# Substitutions in a minibinder against TsaB

The target is TsaB from Flavobacteriales, the dimerization subunit of the tRNA (adenosine(37)-N6)-threonylcarbamoyltransferase complex. The site is a mostly helical surface bordered by loops, and the binder is a 65-residue miniprotein. All structures and outcomes here are computed predictions, and none has been measured.

Target sequence: MKNHILCLETSSTNCSVSISKENKIIYTKESDGEGYKHSEFLHSFIEESMDNSKLEYDELMAVSVGIGPGSFTGLRIGLSSAKGICYSKDIPLITINSLEILAHKYKTINEEILVPMFDARRMEVYFSVFDKNHKLLKSPTSRILSEDFFQDFPNKKKVIFGNGAKKCKSIFNSNEFKYKIEISNPSSKEMGEISYSKFLKKDYADLAYCEPLYLKNNYLKN

Starting binder: MTEEEELVEILRRDFGKDDDDDDDDDDDDDDDDDDLVKEFKSTLKFVSRILGKSDLFDAYDKLMS

The two are predicted to dock like this:
Amino acid sequence: MKNHILCLETSSTNCSVSISKENKIIYTKESDGEGYKHSEFLHSFIEESMDNSKLEYDELMAVSVGIGPGSFTGLRIGLSSAKGICYSKDIPLITINSLEILAHKYKTINEEILVPMFDARRMEVYFSVFDKNHKLLKSPTSRILSEDFFQDFPNKKKVIFGNGAKKCKSIFNSNEFKYKIEISNPSSKEMGEISYSKFLKKDYADLAYCEPLYLKNNYLKN
Amino acid sequence: MTEEEELVEILRRDFGKDDDDDDDDDDDDDDDDDDLVKEFKSTLKFVSRILGKSDLFDAYDKLMS
């Protein structure tokens, strides 16, 4: 019975590969640096992960990949590698928003909403909003930082994290904001549970036509 | 279109999109260019090993001709 998923995250400077058995991560190889821009780093991490898990590619039941937002080069490398494996082994492709992956790094029992953020240059971020149980409250989008940024979530305690969070501190500094700057980049470590849930629901991507989440074009339409 | 040509086209689609963020090298020390074509060919090499065939490069040459 096939029960392993290969999980890839390359939307940030963290080039990250994990193997899950059902929803549980059993092996991770990752490095935060320049490797995300070079497909050979990802491919070597994939092969190392398969070898150390004692798996052949025929034993995978799916490949899961973070689709951003984030680095265009890293996303292209990650998605094309995932598509290649899926096509070659006739297994489903699962895609996951990289802001959701990042959000799973933060766990809380408090009544607060989670605001994972990626840097989108200048005074702009990509972000999403989740409740304390990681249920989506605001779909991924880009937004310029301003005093009214959080008008749609008044009177909510907000935990801001991700590689875009630091530049928010000069604007959002009242007692409703908490910062977790140490939580910066997504990792494939958080993809096992999400990937397995999608596998059970048959929530698969269109292998031929799925693409990374390109949010900058949406930003200009408003 | 063969299965190999179809796979190459699927993979090439991801590398063909315009973007402004992937050019992280403003100093131009690296004149490879490039980097997208290099990364695409590296990905074809990787996928060829998994597929168990080496004719993805033949399919690539046909599509680019």

Binder helix 1 lies along target residues Arg76 to Tyr87, while helix 2 reaches from the target's His38 across to Lys89. An aspartate-rich loop joins the two helices. Each variant is made from the baseline, the best design so far, and compared with it. Substitutions always refer to the binder.

## Asp18Gly

Asp18, in the binder's loop, only grazes the target's Phe72 and Arg76. Is it true that Asp18Gly changes predicted binding very little?

It is, and the starting design remains the baseline. Glycine keeps just a faint contact with Arg76, suggesting that the aspartate side chain contributes little.

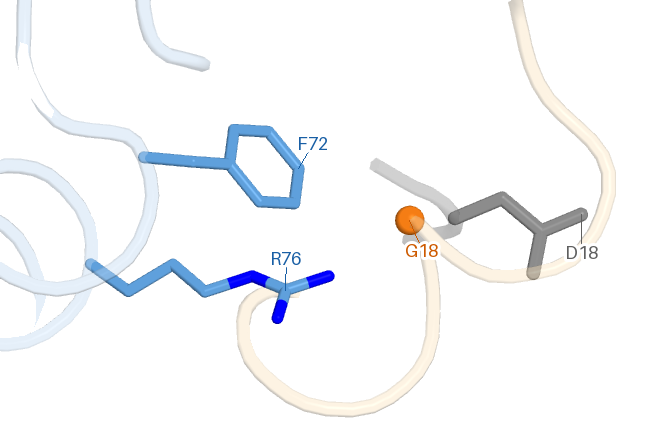
Asp18Gly near target Phe72 and Arg76, with the old side chain in gray, the new residue in orange and target residues in blue. Only one of the repeated predictions is pictured each time, with dashes for its possible hydrogen bonds; a bond that most other predictions lack is treated as absent in the text.

## Asp19Gln

The next loop residue, Asp19, brushes the target's Arg76. Is Asp19Gln something I'd regret ordering?

Not really: predicted binding is about the same, and the baseline stands. Glutamine rests against target Phe72 and Tyr214, but contacts from a presumably mobile loop may be worth little.

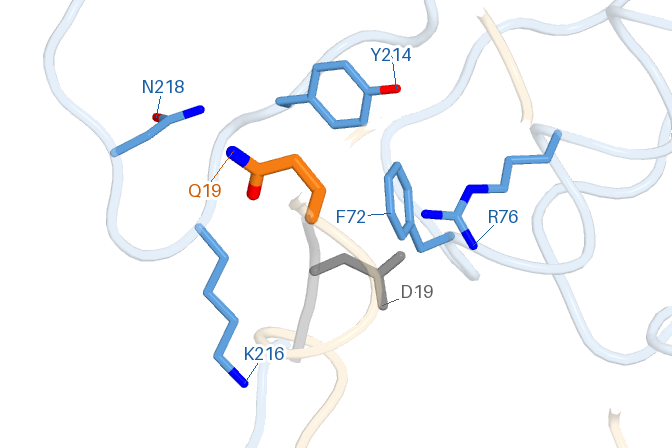
Asp19Gln with target Phe72, Arg76 and Tyr214.

## Asp19Glu + Asp22Glu + Phe46Met + Leu51Ile

In the loop, Asp19 skims target Arg76 and Asp22 has no stable partner. On helix 2, Phe46 sits against the target's His43, Ile46, Glu47 and Ile85, and Leu51 against its Ser88. May I ask whether these substitutions reduce the binder's hold?

Yes, the modelled hold is weaker, and they are dropped. Glu19 meets target Phe72 and forms a salt bridge with Arg76, Glu22 pairs with target Arg121, and Ile51 still touches Ser88. Met46 keeps target His43 and Ile85 and adds Ser81, but loses Ile46 and Glu47. Binder Glu39, Thr43 and Ile50 also lose contacts. Removing the broad aromatic ring may cost more than the salt bridges repay, though that change is not tested alone.

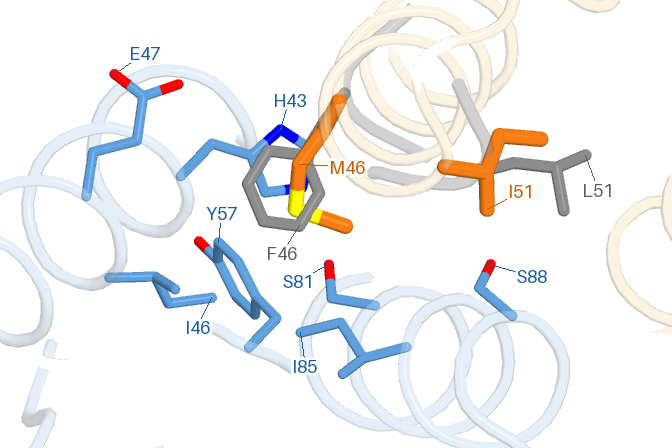
Phe46Met and Leu51Ile with target His43, Ile46, Glu47, Ile85 and Ser88.

## Leu7Glu + Lys17Ala + Asp18Glu + Glu39Met

Leu7 on helix 1 leans on target Tyr87, while loop residues Lys17 and Asp18 make little or no contact. Glu39 on helix 2 hydrogen-bonds to the target's His38 and Ser39 and touches its Ile77. Is this variant worth synthesizing for tighter binding?

No, it is predicted to bind far worse and is discarded. Met39 lies against target Ser39, Thr73 and Ile77 without the hydrogen bonds. Glu7 stays on Tyr87 and bonds to target Ser88, but binder Glu6 loses Tyr87 and binder Leu11 loses target Ser80. Ala17 and Glu18 have no lasting contacts. The missing hydrogen bonds and a charge in place of leucine are both plausible causes.

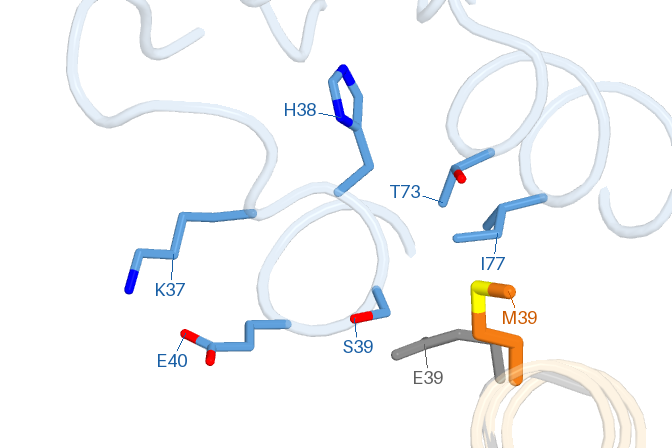
Glu39Met with target His38, Ser39, Thr73 and Ile77.

## Asp20Leu + Asp21Glu + Asp24Phe + Val47Ile

These loop aspartates have no regular partners, and Val47 on helix 2 covers target Gly84. Is the set tolerated without loss of affinity?

Yes, computed affinity is about unchanged, so the baseline stays. The binder shifts on the target, with Leu20 reaching target Tyr219, Phe24 grazing target Arg121 and Glu21 remaining free. Ile47 still covers Gly84, which apparently leaves room for a slightly larger hydrophobic side chain.

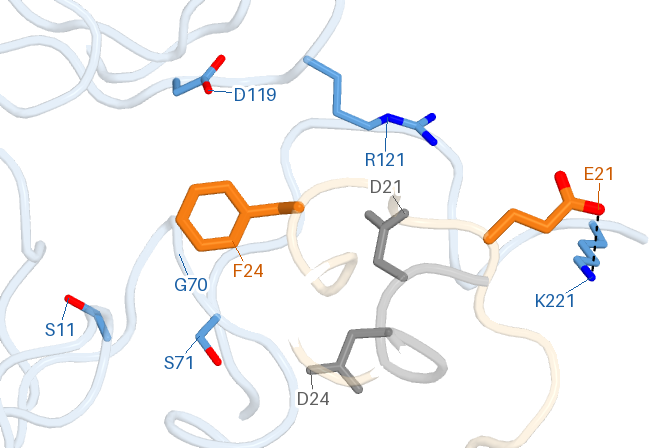
Asp24Phe and Asp21Glu with target Ser71, Asp119 and Arg121, the old binder superimposed on the new pose.

## Glu3Val + Leu7Tyr + Asp14Trp + Asp20Glu

On helix 1, Glu3 makes a backbone hydrogen bond to target Tyr87, which Leu7 also touches. Asp14 forms a salt bridge with target Lys83 and a backbone hydrogen bond to target Arg76, while Asp20 is free. True or false: these substitutions hardly alter predicted binding?

False; predicted binding deteriorates, and none is kept. Trp14 retains the backbone bond and spreads over target Arg76, Leu79, Ser80, Glu211 and Pro212, but the salt bridge is gone. Val3 touches Tyr87, and Tyr7 turns to target Ser80, Lys83 and Gly84. The binder moves, its Glu6 and Ile10 leaving Tyr87 as its Glu4 arrives there. The added bulk may displace helix 1, and the lost charge pair may also matter.

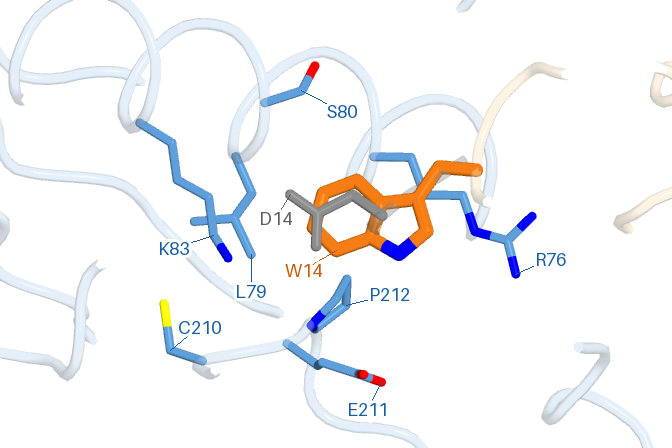
Asp14Trp with target Arg76, Leu79, Ser80, Lys83 and Pro212.

## Leu7Glu + Ile10Met + Asp22Glu + Leu51Tyr

Leu7 and Ile10 on helix 1 share target Tyr87, and Ile10 also reaches the target's Leu207 and Ala208. Asp22 is free, and Leu51 meets target Ser88. Would I regret ordering this variant?

Probably: it is expected to bind far worse and is set aside. Glu7 again touches Tyr87 and bonds to Ser88, while binder Glu6 stops packing against Tyr87. Met10 trades Ala208 for target Lys83, Tyr51 stays on Ser88, and Glu22 finds no partner. Both variants containing Leu7Glu fare very poorly, hinting that a carboxylate is costly here even when it makes a hydrogen bond.

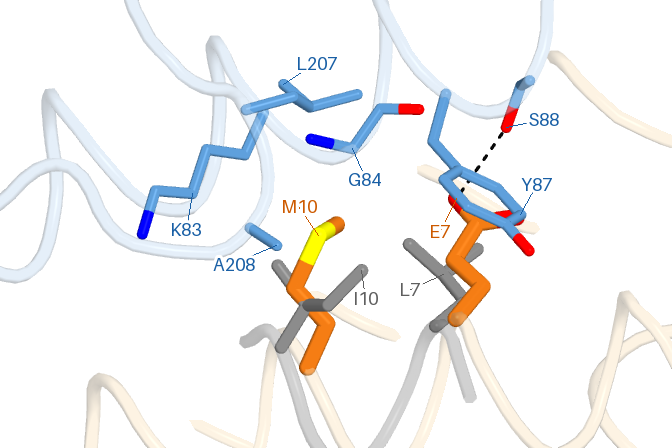
Ile10Met and Leu7Glu with target Lys83, Tyr87, Ser88, Leu207 and Ala208.

## Glu6Asp + Ile10Leu + Asp19Glu + Asp21Arg

Glu6 on helix 1 lies against target Tyr87 and hydrogen-bonds to it, and Ile10 fits among the target's Tyr87, Leu207 and Ala208. Asp19 brushes target Arg76, and Asp21 is free. If you don't mind my asking, does this set loosen the binder's hold?

Yes, the predicted hold is reduced, so the baseline is retained. Asp6 scarcely reaches Tyr87, whereas Leu10 keeps the old partners and adds target Lys83. Glu19 has no stable contact, and Arg21 only skims target Asn217. The shorter reach at position 6 is a reasonable but unproven explanation.

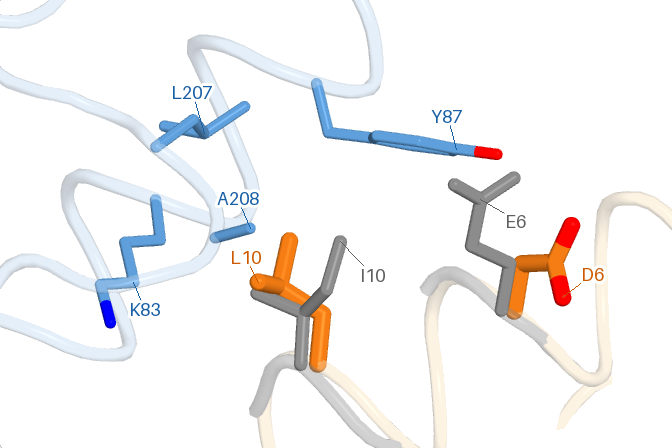
Ile10Leu and Glu6Asp with target Lys83, Tyr87, Leu207 and Ala208.

## Asp19Gly

Loop residue Asp19 has only its glancing contact with target Arg76. Is Asp19Gly worth making if I want tighter binding?

Probably not; modelled binding looks unchanged, and it is not carried forward. Glycine just grazes target Phe72. As with glutamine here, the result suggests that the aspartate is dispensable.

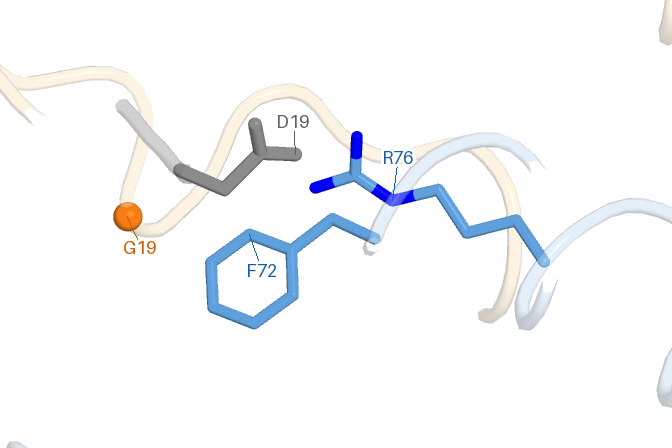
Asp19Gly with target Phe72 and Arg76.

## Leu11Phe + Asp14Val + Phe15Ile + Val47Ser

On helix 1, Leu11 contacts target Ser80 and Lys83, Asp14 pairs with that lysine, and Phe15 lies across the target's Arg76, Ile77 and Ser80. Val47 covers target Gly84. Can the binder take these substitutions without losing affinity?

No, predicted affinity falls sharply, and they are rejected. Val14 touches target Arg76, Leu79 and Lys83 but cannot form a salt bridge. Phe11 meets Ser80 and Gly84, while Ser47 hardly reaches Gly84. Ile15 gains a backbone bond to Arg76 but packs only against Ser80. Binder Glu39 also loses target His38. A poorer hydrophobic fit and the missing charge pair probably share the blame.

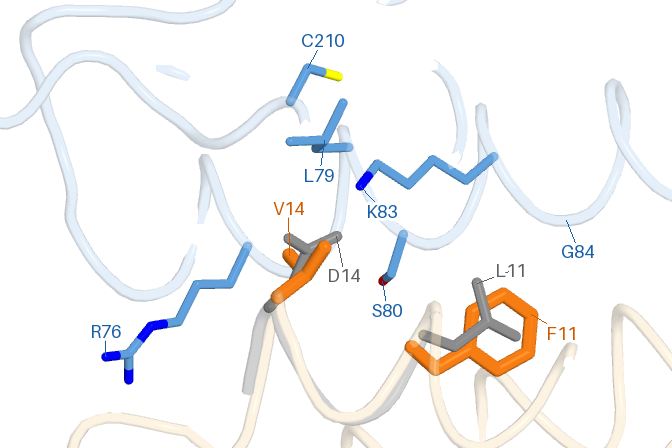
Asp14Val and Leu11Phe with target Arg76, Leu79, Ser80, Lys83 and Gly84.

## Glu6Arg + Leu11Gln + Leu36Phe + Arg49Glu

Glu6 bonds to target Tyr87, and Leu11 sits on target Ser80 and Lys83. On helix 2, Leu36 touches target Arg76, and Arg49 forms a salt bridge with target Glu47. Is it true that this set leaves predicted binding much as it is?

No, predicted binding is far worse, and the baseline stands. The binder cannot be placed reliably, so there are no contacts to interpret. On chemical grounds, Gln11 may bury a polar group and Glu49 may repel Glu47.

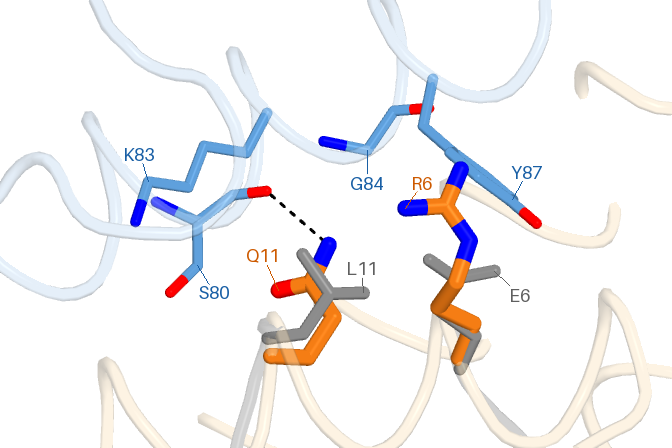
Leu11Gln and Glu6Arg with target Ser80, Lys83, Gly84 and Tyr87.

## Lys17Leu

Lys17 sits in the loop just past helix 1, with no persistent target contact. Is Lys17Leu an order I'd regret?

No, it improves predicted binding, and this variant becomes the baseline. Leucine has no persistent contact either. Binder Asp14 gains a hydrogen bond to target Ser80 and loses its backbone bond to target Arg76, while binder Leu11 leaves target Lys83. The gain belongs to this substitution, but the contacts do not clearly explain it.

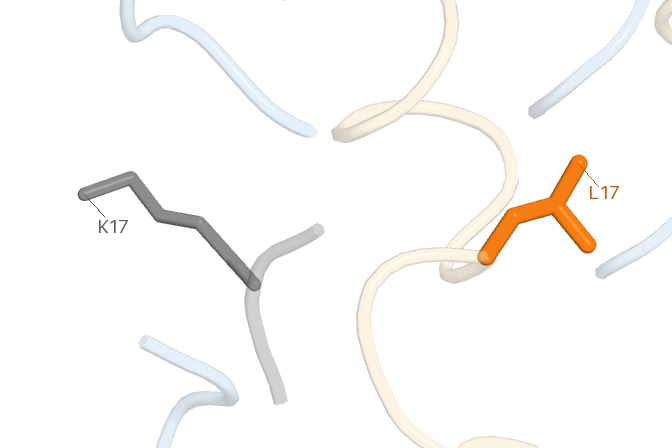
Lys17Leu with the old binder superimposed on the new pose and no target residue near enough to draw.

## Glu9Lys + Asp29Ser + Ile50Val + Leu51Phe

Glu9 on helix 1 has no stable partner, and Asp29 on helix 2 brushes target Phe72. Ile50 nestles against the target's Tyr57, Ile85 and Lys89, with a backbone hydrogen bond to that lysine, and Leu51 meets target Ser88. Might I ask whether these substitutions weaken the hold?

No, the modelled hold becomes firmer, and all four join Lys17Leu in the baseline. Val50 keeps Tyr57, Ile85 and the backbone bond, although it no longer packs against Lys89. Phe51 stays on Ser88, and Lys9 and Ser29 have no lasting contacts. No new partner explains the gain. The ring may cover Ser88 well, or reducing the binder's large negative charge may help, but no substitution can be singled out.

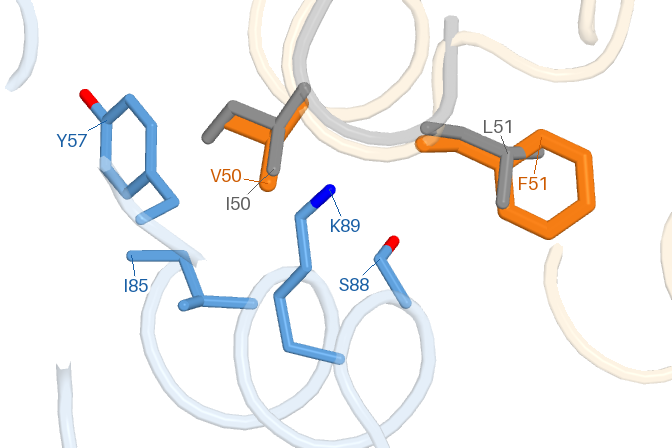
Ile50Val and Leu51Phe with target Tyr57, Ile85, Ser88 and Lys89.

## Glu3Pro + Glu6Leu + Asp14Glu + Arg49Gln

Glu3 and Glu6 hydrogen-bond to target Tyr87, Asp14 now engages target Ser80 and Lys83, and Arg49 pairs with target Glu47. Does this variant merit synthesis for tighter binding?

Probably not; computed binding is about equal, and the baseline is unchanged. Pro3 preserves the backbone bond, and Leu6 lies against Tyr87. Glu14 keeps the Lys83 salt bridge and touches target Leu79 and Ser80, while Gln49 lets go of Glu47. Unless the effects offset each other, that last salt bridge seems optional, and packing at position 6 seems to matter more than hydrogen bonding.

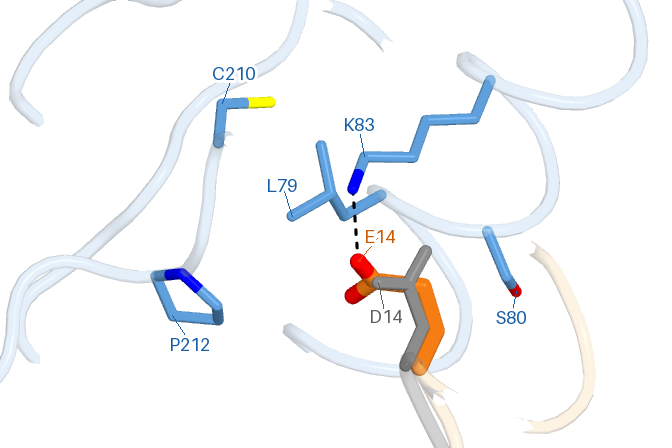
Asp14Glu with target Leu79, Ser80 and Lys83.

## Leu11Gln + Phe15Ile + Thr43Leu + Phe46His

Binder Leu11, Phe15 and Thr43 converge on target Ser80. Phe15 also covers target Arg76 and Ile77, Thr43 touches target His43, and Phe46 spans the target's His43, Ile46, Glu47 and Ile85. Are these substitutions tolerated with affinity intact?

No, the predicted loss is large, and they are left out. No dependable binding arrangement emerges, so any reason is tentative. Polar residues at positions 11 and 46 may disrupt the hydrophobic centre, and the other variant with Leu11Gln also lacks a reliable placement.

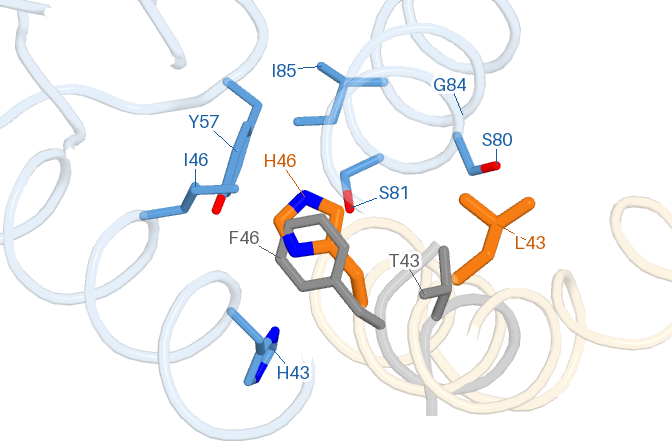
Phe46His and Thr43Leu with target His43, Ile46, Ser80 and Ile85.

## Lys17Leu + Glu9Lys + Asp29Ser + Ile50Val + Leu51Phe

The best design overall carries these five substitutions. It is predicted to bind far better than the starting binder, with a confidently modelled interface.

Final binder: MTEEEELVKILRRDFGLDDDDDDDDDDDSDDDDDDLVKEFKSTLKFVSRVFGKSDLFDAYDKLMS

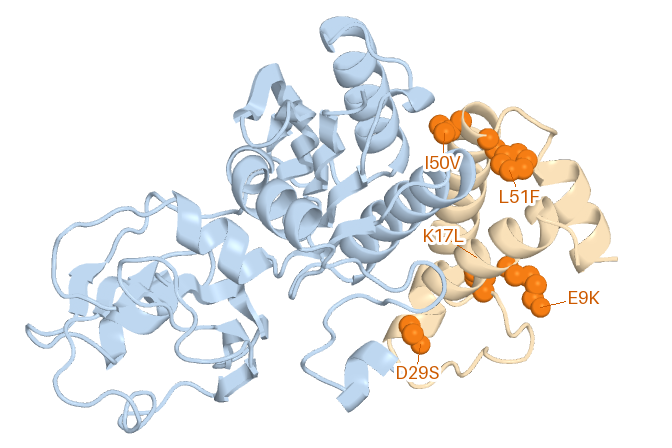
The final complex, with the target in pale blue, the binder in pale orange and side chains that differ from the start as orange spheres.

## What does this target want from a binder?

The predictions favor a hydrophobic face across both helices: Leu7 and Ile10 on target Tyr87, Leu11 and Phe15 around target Ser80, Phe46 over target His43 and Ile85, and valine or isoleucine at position 47 over target Gly84. Around that face they favor an acid at position 14 for target Lys83, Glu39 for target His38 and Ser39, and a side chain at position 6 that can lie against Tyr87, such as glutamate or leucine.

The predicted gains come from the margins, through Leu17 alone and through Lys9, Ser29, Val50 and Phe51 as a group. Extra contacts from loop positions 19 to 24 bring no evident benefit.

The predictions argue against a charge at position 7, polar residues at 11 or 47, and removal of the rings at 15 and 46 or the acids at 14 and 39. These cautions all come from combined substitutions, so the share of each position remains an inference.